# Designing a minibinder against a Bacteroidota Rieske domain-containing protein

The site on this Rieske domain-containing protein from Bacteroidota posed a problem of mixed chemistry. Built largely from loops, it put exposed hydrophobic side chains next to aspartates, serines and glycines. A helical binder of 68 residues had to cover the greasy parts without leaving the polar groups stranded away from water.

Target sequence: MKKNKFKIIITALLLWGSTSAFSQIAFPTITINLNYPQFQRLKLDGGFVYVEGSWKGIILYRQNDNTYLAYERACSHHPNDPCGLVQVDGSSLFMICNCCRSSFNFSDGQPMGGPASRPLIQYRIDLDGSTLKISDEIIN

Starting binder: DKEEFLKKMDEALEEVAENSEDYDEFLEKLSKLGLSIRPKIEELGITFQEYLKRFDKYHKKFRERLSQ

Folding the sequences together gives this model.
């Protein structure tokens, strides 16, 4: 890679910047016991809870039997705007930023409409029995 | 019963997808429809996957029509 000298310099900067860029939504692994009362909604498909952590919080969502998804609540259109906070619509059919009206599907967080052109950030989940862990590893 | 309700839900979703003029109208009508049918969804035991699958179908129809 001649890039080898160039890439080493850029790689060193990118490794520091990349580590920082991948870690700019850094948070300690969140551990959730699904048996606790506050997580009872996650016993039903389509159930969700808001979890503190990450940039602006997490929508933790049960898609179907034993499949859970963790979406960042910062709107992908204007994540730095205080009103750029995504919530689950009252219908439970989609997630929406009420400020810009961007809507996102639950299946992969892709925008369904409005000005957003990028999906919601999705974090890695590890499930072991009733213990669910949300990592700051972005998987989309 | 469940089959008859699902047919009526499809008809309502199709109405929303065909007659909404823009995304704001589509989302508003969809949200209102979803709220209005929730008690029946719960009563009839309609699974979330049945619910989401139908939504996704008519959302695609709306996008296709709107992009013309």
């Amino acid at each position: 890679m001649k890039k080898n000298k160039f890439k080493i310099i850029i790689t060193a900067l990118l490794l520091w910047g990349s580590t920082s860029a991948f870690s700019q939504i850094a948070f300690p692994t969140i551990t959730i016991n699904l048996n606790y009362p506050q997580f009872q909604r996650l016993k039903l498909d389509g159930g969700f809870v808001y979890v503190e952590g990450s940039w602006k919080g997490i929508i933790l969502y049960r898609q179907n039997d034993n499949t859970y998804l963790a979406y960042e609540r910062a709107c992908s259109h204007h994540p730095n705007d205080p009103c750029g906070l995504v919530q689950v619509d009252g219908s439970s059919l989609f997630m929406i930023c009420n400020c810009c009206r961007s809507s996102f599907n639950f299946s992969d967080g892709q925008p369904m409409g409005g000005p957003a052109s990028r999906p919601l950030i999705q974090y890695r989940i590890d499930l072991d029995g009733s213990t669910l862990k949300i990592s700051d590893e972005i998987i989309n | 019963d469940k089959e008859e309700f699902l047919k009526k839900m499809d008809e309502a979703l199709e109405e929303v997808a065909e007659n909404s003029e823009d995304y704001d109208e589509f989302l508003e009508k969809l949200s209102k429809l979803g709220l209005s049918i929730r008690p029946k969804i719960e009563e009839l035991g309609i699974t979330f996957q049945e619910y989401l699958k139908r939504f996704d179908k008519y959302h695609k129809k709306f996008r296709e029509r709107l992009s013309q």

All structures and binding effects here were computed, not measured. Each candidate was made from the incumbent, the best design up to that point, and compared with it.

## 1. L35Q and Q49R

The L35Q/Q49R variant was predicted to engage the target more strongly than the starting binder did. On helix 3, Q49 had only grazed target Q63 and N64, whereas R49 formed a salt bridge with target D45. On helix 2, Q35 still lay against target G90 but gave up leucine's contact with S91. The charge pair was a plausible source of the gain, though it was not tested alone. Both substitutions were kept.

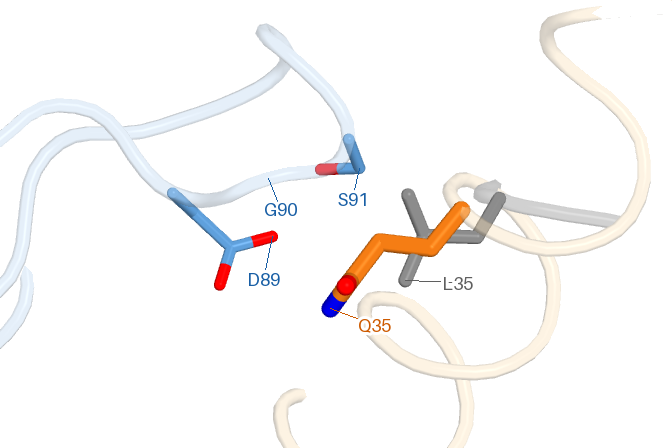
L35Q beside target D89, G90 and S91, with the old side chain gray, the new one orange and target residues blue. The close-ups each come from a single predicted structure, whose polar contacts are dashed; some don't hold up in repeat predictions, and the text doesn't count them.

## 2. R49M and F55L

Following R49M and F55L, the complex showed severely impaired predicted binding, and no reliable pose emerged. Methionine could not replace the salt bridge to target D45, and leucine offered less surface than the ring that had rested on target L93. Either loss might have been responsible, and both substitutions were dropped.

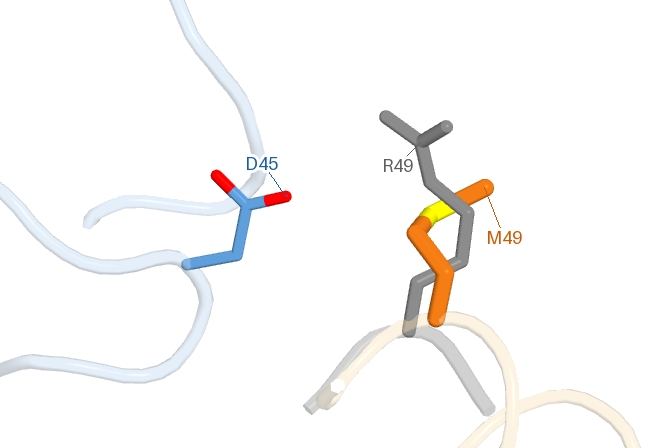
R49M, laid onto the incumbent's pose, near target D45.

## 3. Q35E and L52V

The computed effect of Q35E with L52V was roughly neutral. E35 sat against target G90 as glutamine had, while V52 brushed target L93 and lost leucine's faint contact with Y61. Little contact had changed, which probably explained the result. The incumbent stayed.

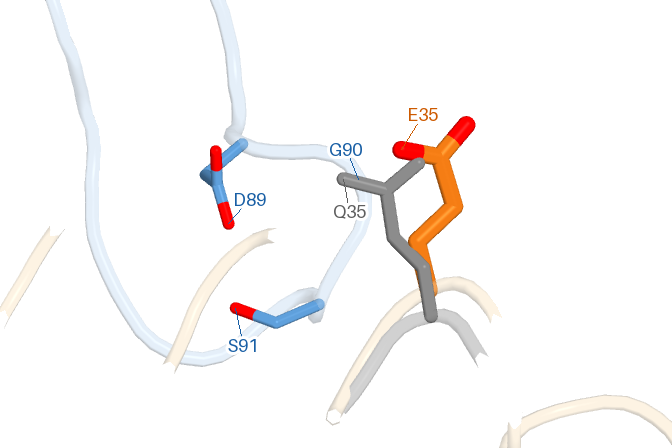
Q35E beside target D89, G90 and S91.

## 4. R38I and F55R

The R38I/F55R variant was predicted to engage the target far less strongly than the incumbent, and could not be placed with confidence. Isoleucine could not make R38's hydrogen bond to target S92, and arginine brought a charge to where F55 had covered target L93. Both candidates lacking F55 had now fared badly, suggesting a need for the ring, although each carried a second change. Neither substitution was kept.

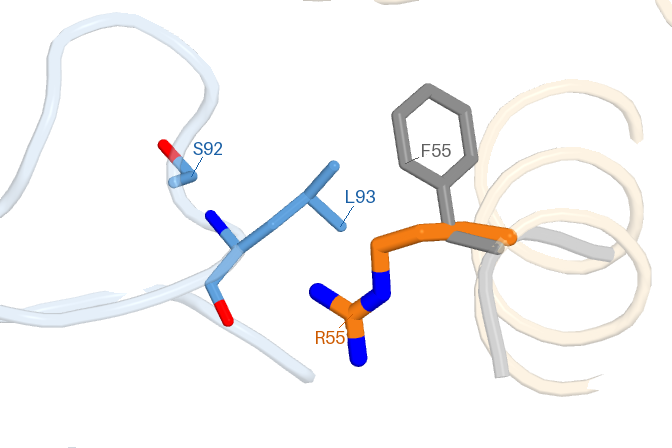
F55R, laid onto the incumbent's pose, near target S92 and L93.

## 5. F48H

Following F48H, modelled binding improved greatly. Histidine stayed against target D45 and G46 but lost phenylalanine's contact with S92. Elsewhere, binder R38 settled against target S91, and binder L52 against target L93. A smaller ring able to form hydrogen bonds probably suited this polar patch and may have let its neighbors seat more closely. This candidate became the incumbent.

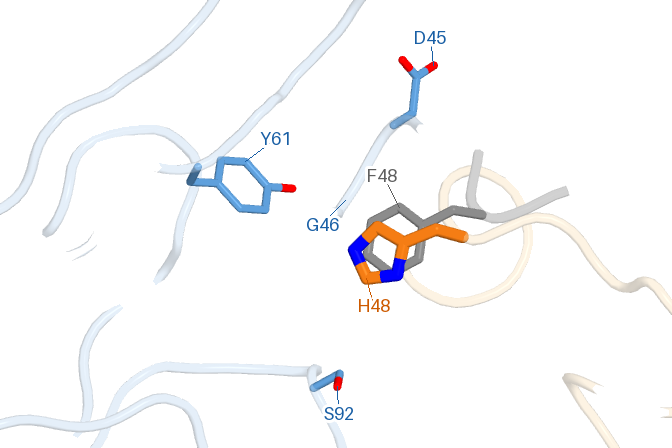
F48H among target D45, G46, Y61 and S92.

## 6. Y23I and L27K

The predicted effect of Y23I with L27K was detrimental. I23 only skimmed target M112 and G113, where tyrosine had packed. K27 hydrogen-bonded to target S103 and the R101 backbone and still reached M112, but it lost leucine's contact with F94. The new polar bonds apparently did not make up for the lost packing, and the pair was discarded.

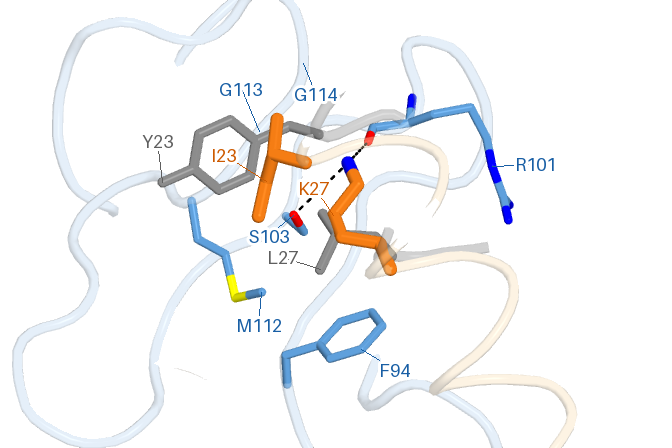
L27K and Y23I near target F94, R101, S103, M112 and G113.

## 7. E28M and L30E

The E28M/L30E variant was expected to engage the target far less strongly than the incumbent. E28 had made only marginal contact with target R101, while L30 had leaned on target F94. Neither replacement held a stable contact. Putting a carboxylate beside the target's aromatic ring seemed the likelier cost. Both substitutions were dropped.

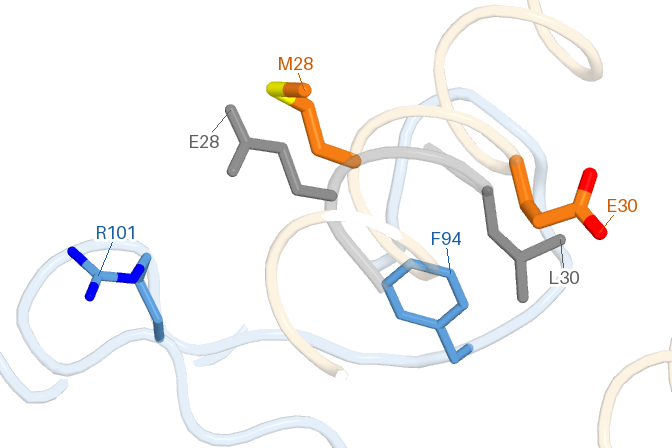
L30E and E28M near target F94 and R101.

## 8. Y23P and D56Q

Following Y23P and D56Q, the complex showed improved predicted binding. Proline made only light contact with target M112 and G113, less than tyrosine had, and neither residue at binder position 56 touched the target consistently. The contacts did not explain the gain, but tyrosine's packing was evidently dispensable. Both substitutions were carried forward.

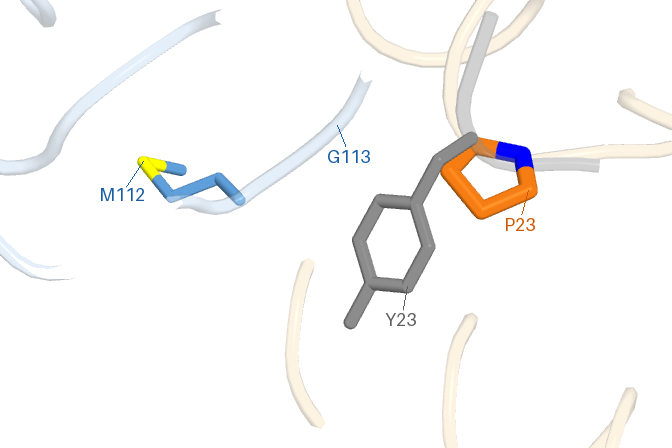
Y23P beside target M112 and G113.

## 9. L27Y and S31D

The computed effect of L27Y with S31D was strongly detrimental. Y27 kept leucine's contacts with target F94 and M112 and added S103. D31 bonded to the target G90 backbone, but it replaced serine's hydrogen bond to target D89 with a close approach of like charges. Binder D24 gained a salt bridge to target R101 while losing its bond to the G114 backbone. Repulsion from D89 was a likely cause, though tyrosine's bulk could have contributed. The incumbent stayed.

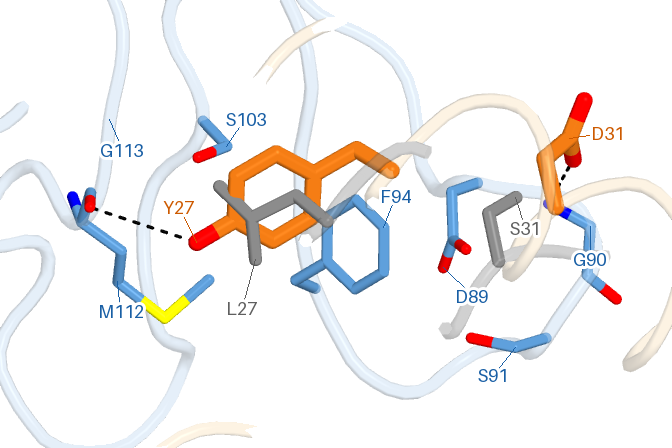
L27Y and S31D near target D89, G90, F94, S103 and M112.

## 10. Y51L and K57Y

The Y51L/K57Y variant was predicted to engage the target about as strongly as the incumbent. L51 lost tyrosine's hydrogen bond to the target S91 backbone and most of its contact with L93. Binder position 57 had no lasting contact before or after. New packing of binder L30 and S31 on target F94 may have compensated. Neither substitution was adopted.

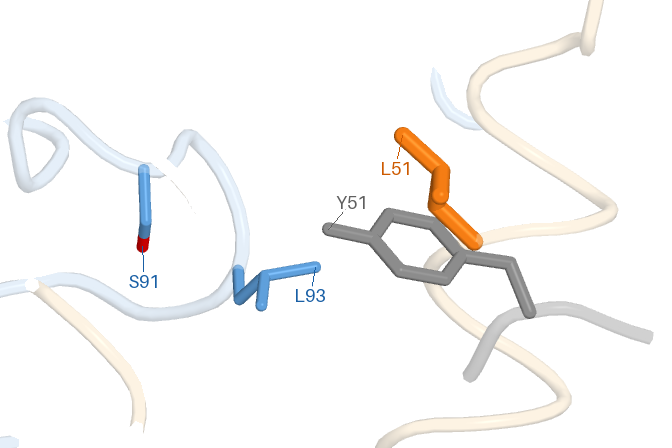
Y51L beside target S91 and L93.

## 11. L52M and H59F

Following L52M and H59F, modelled binding improved. M52 packed against target L93, which leucine had only grazed in the incumbent, and F59 took over histidine's contact with target M112. A longer reach and a less polar ring both plausibly suited these hydrophobic partners. The pair joined the incumbent.

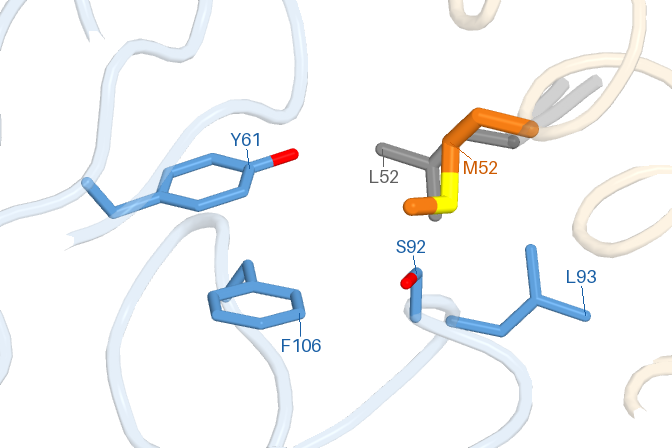
L52M among target Y61, S92, L93 and F106.

## 12. R38E

The predicted effect of R38E was about neutral. Arginine had hydrogen-bonded to target S92 and the G90 backbone, whereas glutamate found no steady partner. Those bonds apparently added little, perhaps because water could replace them. This shifted suspicion in candidate 4 toward F55R, without clearing R38I. R38 was retained.

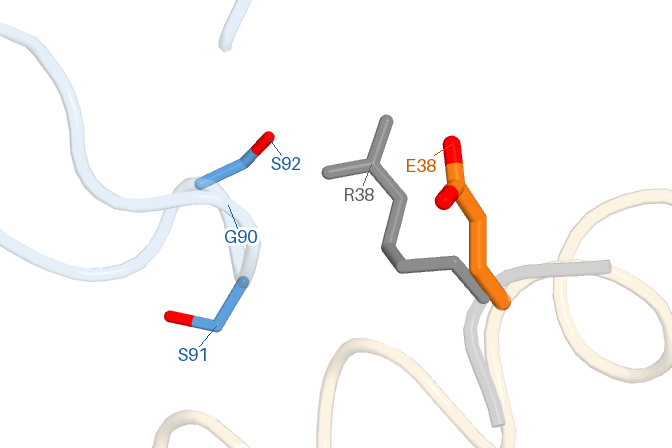
R38E near target G90, S91 and S92.

## 13. L27Q

The L27Q variant was predicted to engage the target far less strongly than the incumbent. Glutamine still touched target F94 and hydrogen-bonded to S103 and the R101 backbone, but lost contact with M112. Because this substitution stood alone, it was the clearest sign that the position needed a nonpolar side chain spanning F94 and M112, and that hydrogen bonds were a poor exchange. L27 stayed.

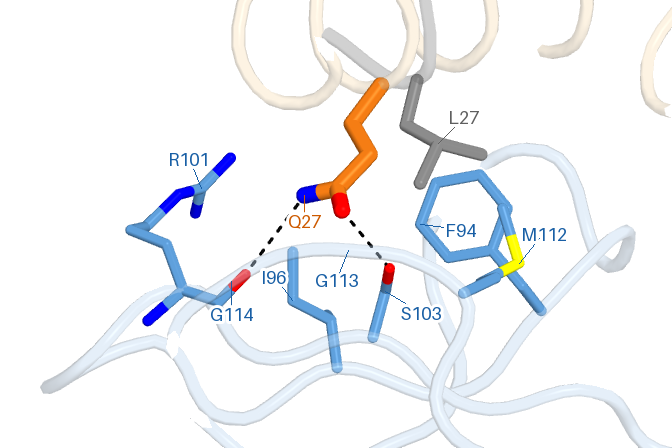
L27Q among target F94, R101, S103 and M112.

## 14. L30V and G34I

Following L30V and G34I, the complex showed improved computed binding. G34 had scarcely reached target S91, whereas I34 packed against both S91 and L93, and the shorter V30 drew back from L93. Binder H48 traded a hydrogen bond to target Y61 for one to the S92 backbone, and binder Y51 lost its bond to the target S91 backbone. Isoleucine probably filled space that glycine had left open, perhaps with valine making room. Both substitutions were kept.

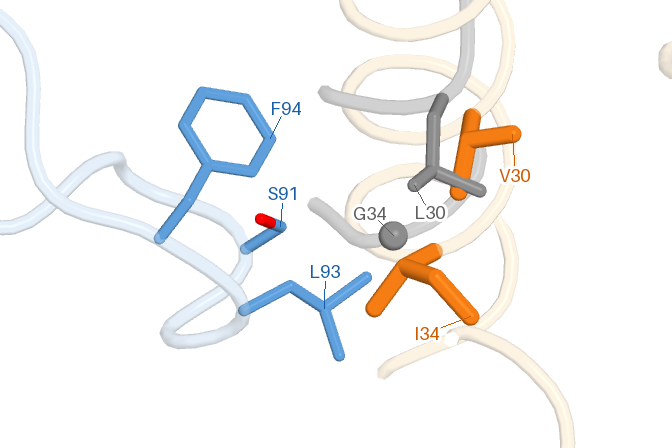
L30V and G34I beside target S91, L93 and F94.

## 15. S31V

The predicted effect of S31V was detrimental. Valine touched target S91 and F94 but could not make serine's hydrogen bond to D89. Nearby, binder I34, Q35 and R38 lost contacts with target G90 or S91. The small hydroxyl side chain seemed to help seat helix 2 against this loop, and S31 was retained.

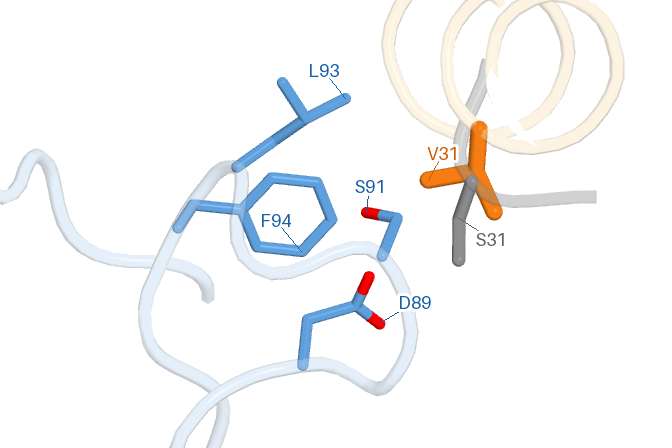
S31V among target D89, S91, L93 and F94.

## 16. L27D and I34S

The L27D/I34S variant was expected to engage the target far less strongly than the incumbent, and yielded no dependable pose. It removed leucine from target F94 and M112, and isoleucine from target S91 and L93. Short polar side chains presumably could not cover either patch, though their separate costs were unknown. Both substitutions were dropped.

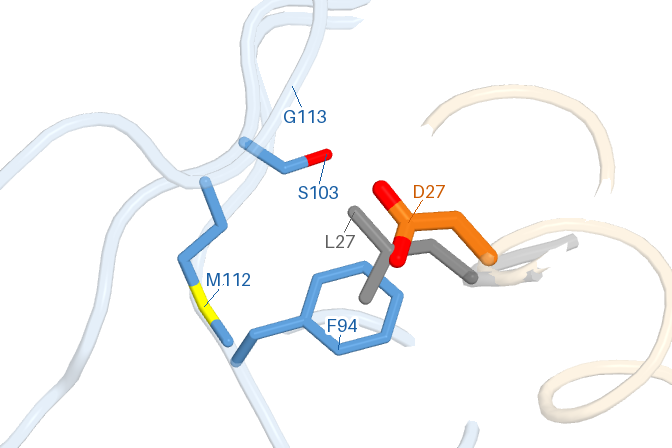
L27D, laid onto the incumbent's pose, near target F94, S103, M112 and G113.

## The resulting design

Candidate 14 was the best overall, with a confidently modelled interface and far better predicted binding than the start. It carried Y23P, L30V, G34I, L35Q, F48H, Q49R, L52M, D56Q and H59F. In its model, binder Q56 also hydrogen-bonded to target N105.

Final binder: DKEEFLKKMDEALEEVAENSEDPDEFLEKVSKLIQSIRPKIEELGITHREYMKRFQKYFKKFRERLSQ

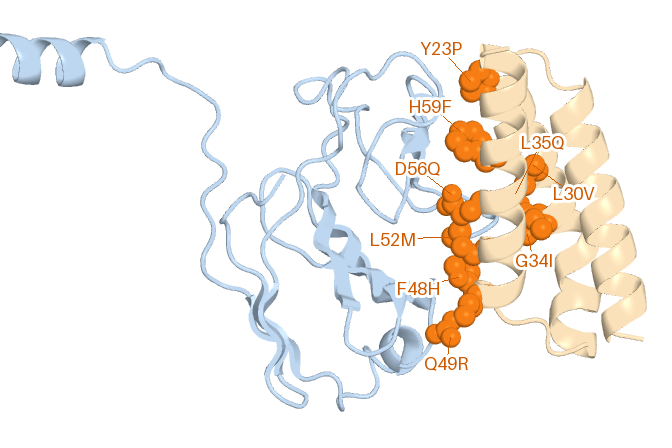
The final complex, with the target pale blue, the binder pale orange and side chains that differ from the start as orange spheres.

## What this target asked of a binder

The predictions favored nonpolar cover for target L93, F94 and M112. Binder L27 spanned F94 and M112, while I34, Y51, M52 and F55 gathered around L93, and F55 and F59 met M112. Support was firmest for L27, since the other positions were changed only in pairs.

Around that patch, the predictions favored a few well-matched polar residues on the binder: serine at 31 for target D89, histidine at 48 against target D45 and G46, and probably arginine at 49 for D45. Binder positions 35 and 38 appeared more tolerant.

They disfavored polar replacements for L27, even ones that added hydrogen bonds, and valine in place of S31. On evidence from paired substitutions, they also argued against acidic residues at binder positions 30 and 31, and against giving up the ring of F55.